A tryptophan, the only aromatic residue of the site, sat at one side of a surface rich in lysine, arginine and small residues on the target, a bacterial RAMA domain-containing protein. The binder was an 86-residue minibinder. Every structure and every effect on binding described here was computed, not measured.

Target sequence: MISKRQRKKIARQMPPVGTTLTAGHKGQPHTAVIVEAKDRPAGRAVKYGDEVFASLSGAAKAVTGHSTNGWVFWHPAEDSEQ

Starting binder: SNLDFDDLISLEPYSPNTVIATFKKGTIVIFRLHKNPKTGKPILSYQIGGEEIVELPESQGEKMWEALKNAKTAKEKKDILEEILG

This is the structural model for those sequences.
């Protein structure tokens, strides 16, 4: 049996549409929302402020000003607030 | 991996089932399209440098592969790479 962790790693999927994401940066809270994006292959995008980003990491970079792993930076809320 | 998509140098087809992205600091990402032997459906996978090979779910892989092949502008190339890798 080959080690399972080295076989068939599956890409992570964005949280469902309507999920609120929260993060802190320099003592300030930030929020973003997963939105529907039918014109994108994933069908989902990240809205932060008045911009829409293709990825969690793209939205994270908008907050921090540098390349940031959005899967670590953002924390999905248990319930969507909309 | 923590790629800076503003460092993208190129996103180009290498063969009918392979697309290669290159980045300023020497990182290469190889995208490969292959068939699921059980279903015959396409599976998109990628490898960043020498890291683990990552497969996309079948529901997303075909659409992402089409977007990789069809990206024309720098923005389109950056956006699809961010969507897959970011």
């Amino acid at each position: 049996m080959i080690s399972k962790r080295q076989r068939k790693k599956i890409a992570r999927q964005m949280p469902p549409v309507g999920t609120t994401l929260t993060a802190g940066h320099k003592g300030q809270p930030h929020t973003a929302v997963i939105v529907e994006a039918k014109d994108r292959p994933a069908g989902r995008a990240v809205k932060y402020g008045d911009e829409v980003f293709a990825s969690l990491s793209g939205a994270a970079k908008a907050v921090t000003g540098h390349s940031t792993n959005g899967w670590v930076f953002w924390h999905p809320a248990e319930d969507s607030e909309q | 991996s923590n790629l800076d998509f503003d460092d993208l140098i190129s996103l180009e087809p290498y063969s009918p089932n392979t697309v290669i992205a290159t980045f300023k600091k020497g990182t290469i990402v190889i995208f490969r399209l292959h068939k699921n032997p059980k279903t015959g459906k396409p599976i998109l996978s990628y490898q960043i440098g020498g890291e683990e090979i990552v497969e996309l779910p079948e529901s997303q892989g075909e659409k992402m592969w089409e977007a990789l092949k069809n990206a024309k502008t720098a923005k389109e190339k950056k956006d699809i790479l961010e969507e897959i890798l970011g």

At the outset, the binder's fifth strand paired with the backbone of target Lys9 and Ala11, and its helices rested against the target loop from Arg40 to Ala42. Its N-terminal loop reached target Lys61 and Ser67, while its C-terminus met Ser57 and the tryptophan, Trp71. All substitutions below were made in the binder.

Trial 1 made Glu82Gln in the second helix, where the glutamate grazed target Ala54, Ser55 and Gly58. The variant scored below the starting design and could not be placed reliably on the target. Glutamine is nearly the same size, so the lost charge probably mattered.

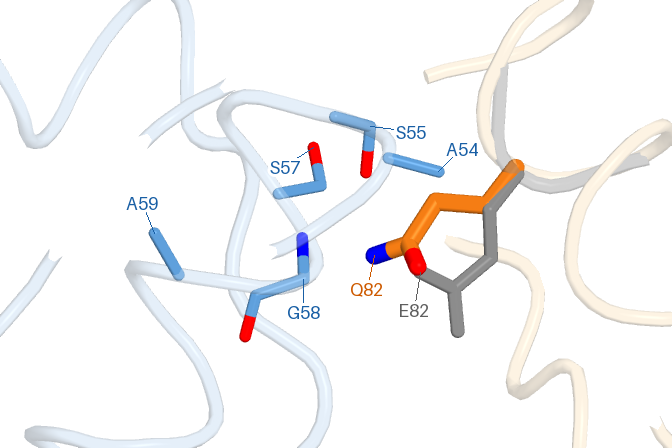
Glu82Gln overlaid on the earlier pose near target Ala54, Ser55 and Gly58, with the old side chain gray, the new one orange and target residues blue. Dashes in these pictures mark polar contacts in a single prediction; the description keeps to bonds found in a majority of the models.

Trial 2 combined three loop substitutions, Asn2Asp/Glu51Lys/Thr73Ser. Only Asn2 had a steady contact, a hydrogen bond to the backbone of target Ser67. The set was expected to enhance affinity and became the best design so far. Asp2 bonded to Ser67 through its own backbone, and binder Glu52 gained a salt bridge with target Lys9. That bridge may have helped, but no single substitution could be credited.

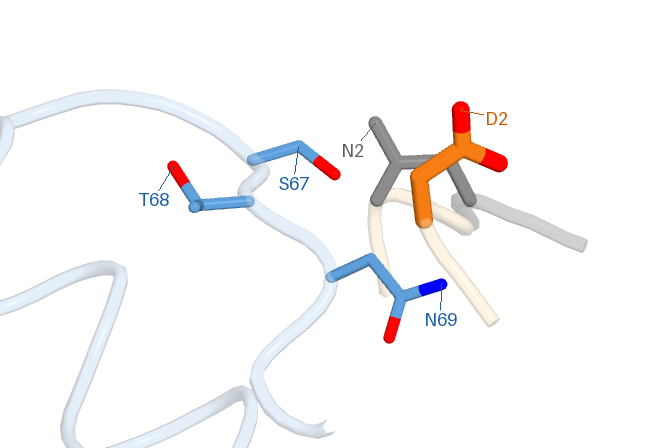
Asn2Asp beside target Ser67, Thr68 and Asn69.

In trial 3, Gly86Ala added a methyl group to the C-terminal residue, whose backbone hydrogen-bonded to target Ser57 and Trp71. By the model, this variant was far less likely to bind. No dependable pose emerged, suggesting that the terminus needed glycine's small size or conformational freedom.

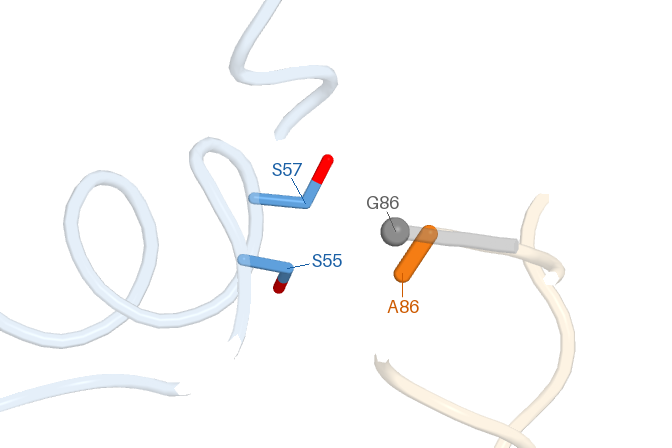
Gly86Ala near target Ser55 and Ser57.

Trial 4 introduced Ser45Gln/Gly49Asn, in the fourth strand and the following loop, where neither residue touched the target consistently. The pair scored above the best design so far and was carried forward. Gln45 brushed target Lys8, and binder Glu55 now packed against target Ile10, perhaps reflecting a closer fit between the strands.

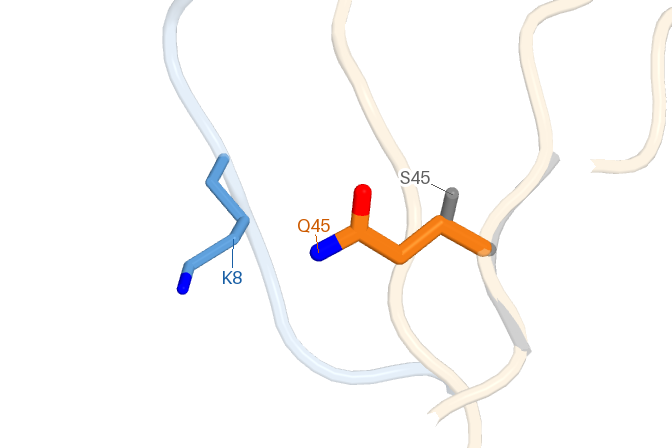
Ser45Gln beside target Lys8.

Trial 5 made Asp2Asn/Ile53Pro/Asp79Glu. Asp2 lightly touched target Ser67 and Asn69, and Asp79, in the second helix, formed a salt bridge with target Arg40. Ile53, in the fifth strand, lay against target Lys8 and shared backbone hydrogen bonds with Arg7 and Lys9. The combination was expected to hurt badly, and its placement was uncertain. Proline, which lacks the amide hydrogen used in strand pairing, was a plausible cause, though not isolated here.

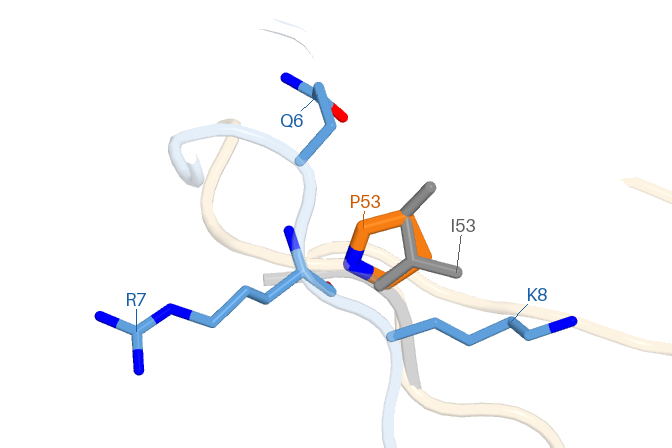
Ile53Pro overlaid on the earlier pose, with target Gln6, Arg7 and Lys8.

Trial 6, Gln47His/Ile53Gln, changed the same isoleucine along with a fourth-strand glutamine that skimmed target Gln6. It scored below the best design so far. His47 made no lasting contact, Gln53 only grazed target Lys8 and Lys9, and binder Ser1 lost its bond to target Ser57. Glutamine favors strands less than isoleucine does, which may have loosened the pairing.

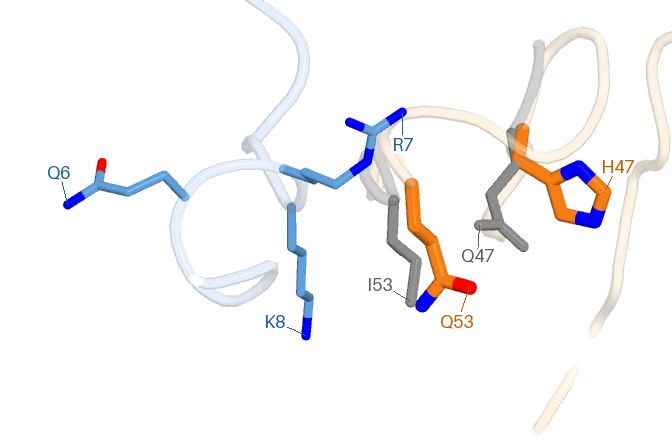
Gln47His/Ile53Gln near target Gln6, Arg7 and Lys8.

Trial 7 tested Glu55Gln. This fifth-strand glutamate packed against target Lys8 and Ile10, formed a salt bridge with Lys8, and paired with the backbone of Lys9 and Ala11. Predicted affinity was essentially unchanged, and the substitution was not adopted. Gln55 gave up Lys8 but kept the backbone bonds and the Ile10 contact, so the salt bridge appeared dispensable.

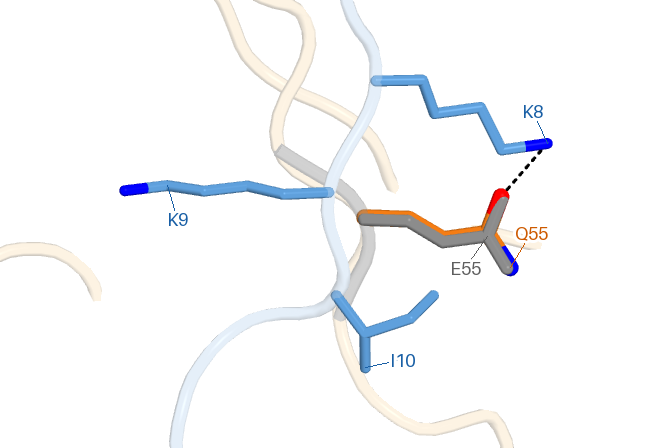
Glu55Gln alongside target Lys8, Lys9 and Ile10.

Trial 8 placed Ser59Glu in the first helix, at a position with no regular target partner. It was expected to enhance affinity greatly, and the variant became the best design so far. Glu59 had no steady partner either, so contacts did not explain the gain. Long-range attraction to the basic site was one possibility.

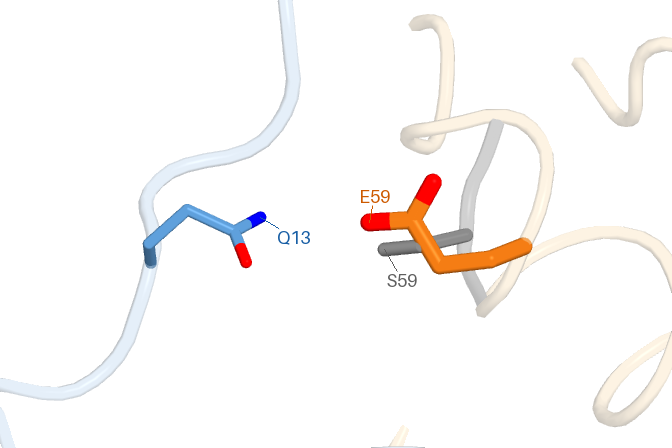
Ser59Glu with target Gln13.

Trial 9 made Ile53Pro alone, where isoleucine now lay against target Gln6 and Lys8 and paired with Arg7 and Lys9. The variant scored far below the best design so far. Pro53 retained only the backbone bond to Lys9, consistent with proline's inability to donate a hydrogen bond.

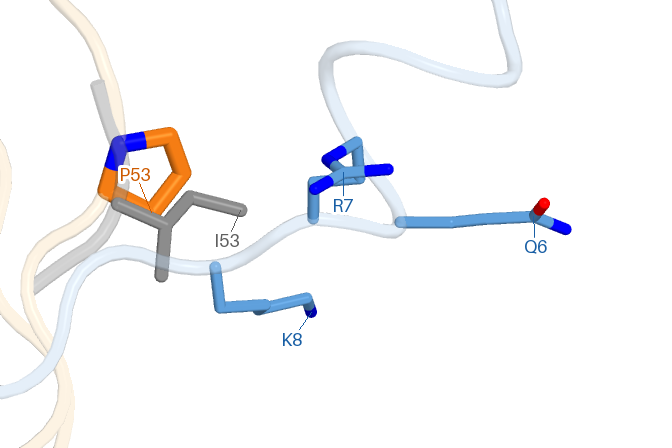
Ile53Pro beside target Gln6, Arg7 and Lys8.

Trial 10 altered both helices with Met64Tyr/Glu82His. Met64 rested on target Pro41 and Ala42, while Glu82 hydrogen-bonded to target Ser55 and the Gly58 backbone. A large drop in affinity was predicted. Tyr64 kept both partners, whereas His82 held Ser55 and touched Ala54 but released Gly58. Other losses included the bridge from binder Asp79 to target Arg40. Added bulk or lost charge may have shifted the helices.

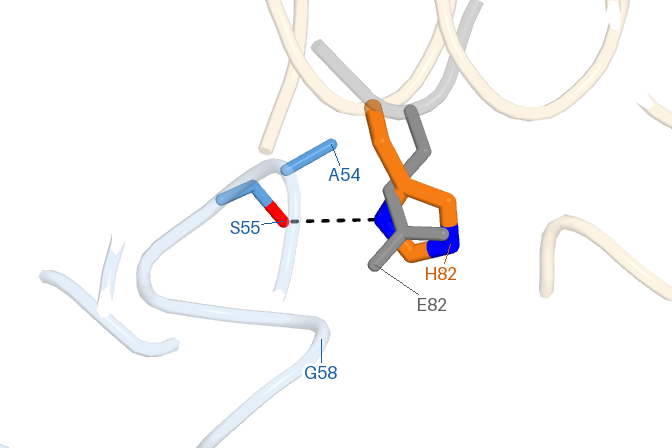
Glu82His near target Ala54, Ser55 and Gly58.

Trial 11 was Glu52Val/Glu55Pro. Loop residue Glu52 leaned on target Arg7 and formed a salt bridge with Lys9, while Glu55 paired with the target strand. The model made binding much less likely and gave no trustworthy pose. Since position 55 had tolerated losing its charge, the likelier causes were proline's disruption of the backbone or the missing acid at 52.

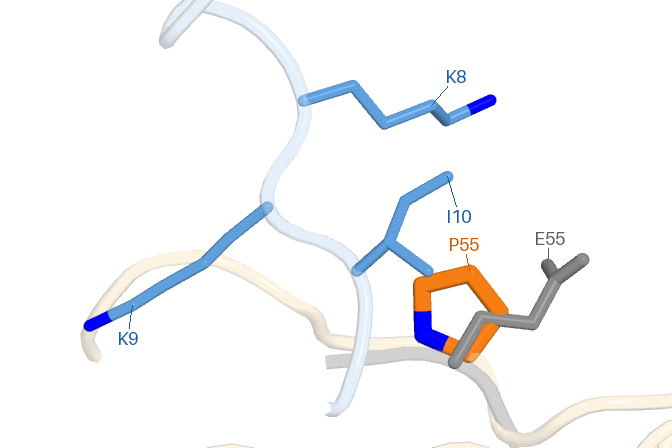
Glu55Pro alongside target Lys8, Lys9 and Ile10.

In trial 12, Ser1Asn changed the N-terminal residue, whose backbone bonded to target Ser57. This was expected to reduce affinity sharply. Asn1 had no stable contact, perhaps because the larger side chain kept the terminus from settling into place.

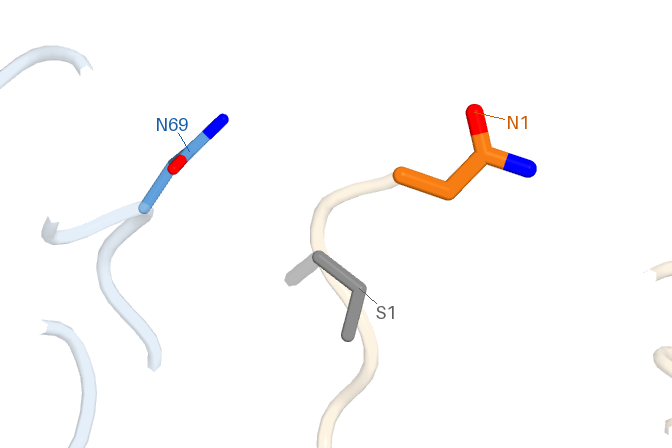
Ser1Asn near target Asn69.

Trial 13 combined Leu3Asp/Asp4Glu/Glu83Gln. The Leu3 backbone bonded to target Ser67, and Asp4 formed a salt bridge with target Lys61. Glu83, in the second helix, covered target Arg40 through Ala42, with a salt bridge to the arginine. The variant scored far below the best design so far. Asp3 merely touched Ser67, and Gln83 kept a hydrogen bond to Ala42 but lost the bridge. Neither Glu4 nor binder Asp6 bridged to Lys61. These losses probably outweighed a few contacts gained elsewhere, though the substitutions could not be judged separately.

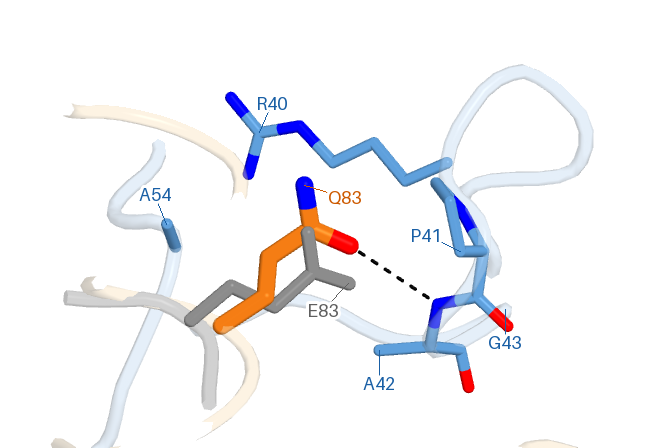
Glu83Gln with target Arg40, Pro41, Ala42 and Ala54.

Trial 14 tried Ile53Met at the strand position facing target Gln6 through Lys9. It was expected to hurt. Met53 kept only a glancing contact with Lys9, so hydrophobicity alone seemed insufficient. Together with the glutamine and proline variants, this pointed to isoleucine's strand-favoring beta branch.

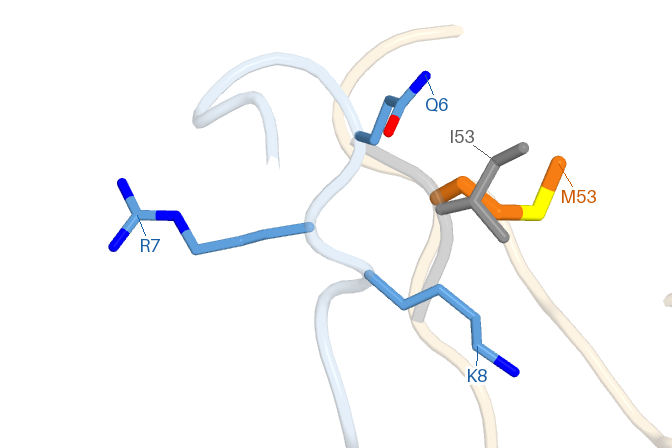
Ile53Met beside target Gln6, Arg7 and Lys8.

Trial 15, Pro42Lys/Ile53Pro, replaced that strand-pairing isoleucine and a fourth-strand proline with no steady target contact. Modelled affinity fell steeply. Lys42 found no partner, Pro53 only brushed target Lys9, and binder Glu52 lost its bridge to that lysine. Given trial 9, the new proline was probably enough to explain the result.

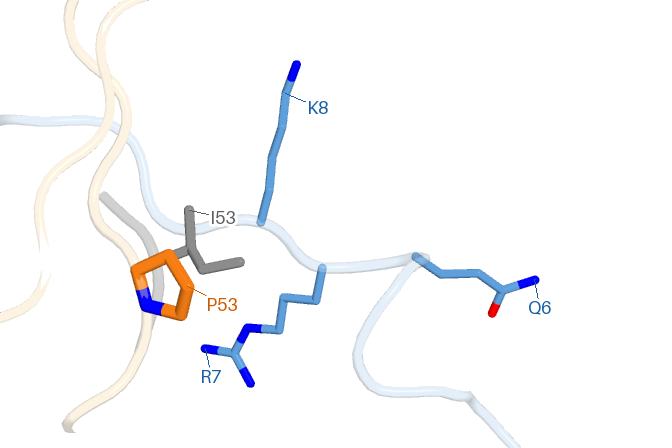
Ile53Pro with target Gln6, Arg7 and Lys8.

Trial 16 made Val54Glu in the fifth strand, where valine nestled against target Lys9 and Ala11. Binding became far less likely, by the model. Glu54 gained a salt bridge with Lys9 but left Ala11, and binder Ser1 and Asp79 lost their links to target Ser57 and Arg40. The new charge pair apparently could not replace a compact, beta-branched side chain.

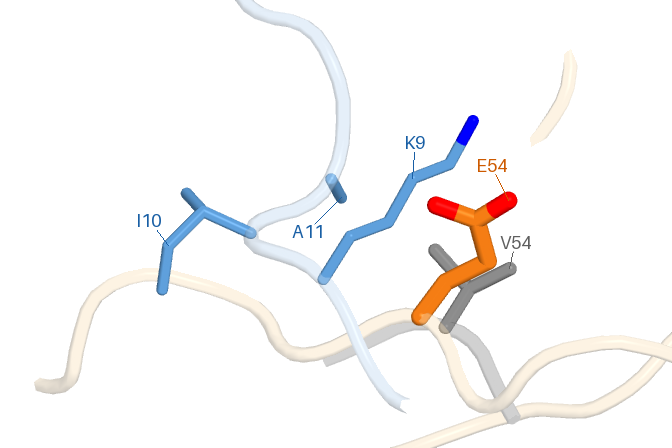
Val54Glu alongside target Lys9, Ile10 and Ala11.

Trial 17 introduced Leu3Glu/Glu55Trp. Both old residues made backbone hydrogen bonds, Leu3 to target Ser67 and Glu55 to target Lys9 and Ala11. The pair was expected to hurt severely, and no convincing complex was found. Tryptophan may have crowded the strands, or glutamate may have unsettled the N-terminal loop.

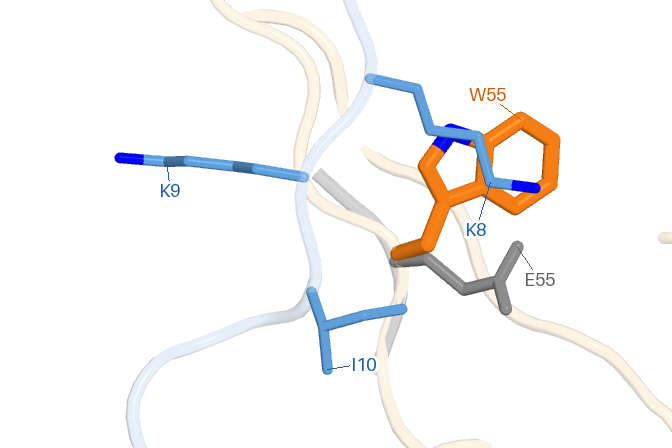
Glu55Trp overlaid on the earlier pose, with target Lys8, Lys9 and Ile10.

In trial 18, Asp4Tyr replaced a loop aspartate that paired with target Lys61. It scored far below the best design so far, with no well-defined pose. A bulky, neutral ring cannot form that salt bridge, and the longer glutamate in trial 13 had also missed it, suggesting a need for a short acid.

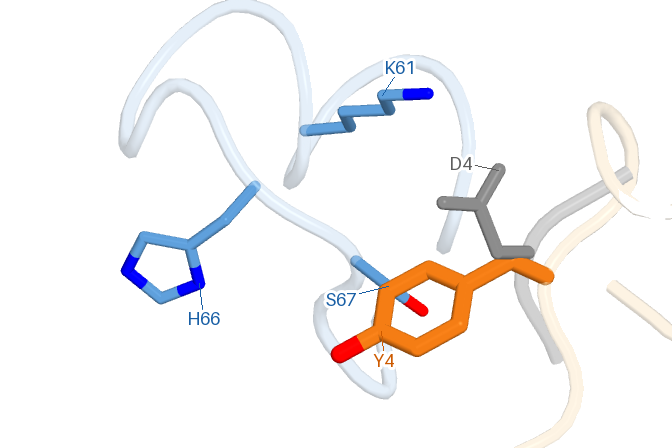
Asp4Tyr overlaid on the earlier pose, with target Lys61, His66 and Ser67.

The overall best design came from trial 8 and carried Asn2Asp/Ser45Gln/Gly49Asn/Glu51Lys/Ser59Glu/Thr73Ser. It scored far above the start, and its interface was predicted with confidence.

Its sequence was: SDLDFDDLISLEPYSPNTVIATFKKGTIVIFRLHKNPKTGKPILQYQINGKEIVELPEEQGEKMWEALKNAKSAKEKKDILEEILG

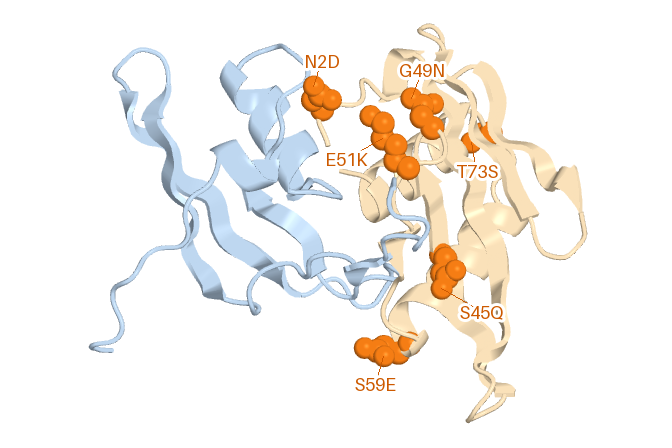
The whole final complex, with the target pale blue, the binder pale orange and side chains that differ from the start as orange spheres.

Against this target, the predictions favored a binder strand paired with the backbone from target Arg7 to Ala11. That strand did best with beta-branched Ile53 and Val54, and accepted glutamate or glutamine at 55. Around it, the favored binder set acids against target bases: Asp4 and Asp6 at Lys61, Glu52 at Lys9, and Asp79 and Glu83 at Arg40. Binder Glu82 suited target Ser55 and Gly58, Met64 covered target Pro41 and Ala42, and Glu59 helped without a steady contact. Small terminal residues, Ser1 and Gly86, let the binder's backbone reach target Ser57 and, for the glycine, Trp71. The predictions argued against proline in the pairing strand, unbranched residues at 53 or 54, larger residues at either terminus, and removing the acid at 4 or 82.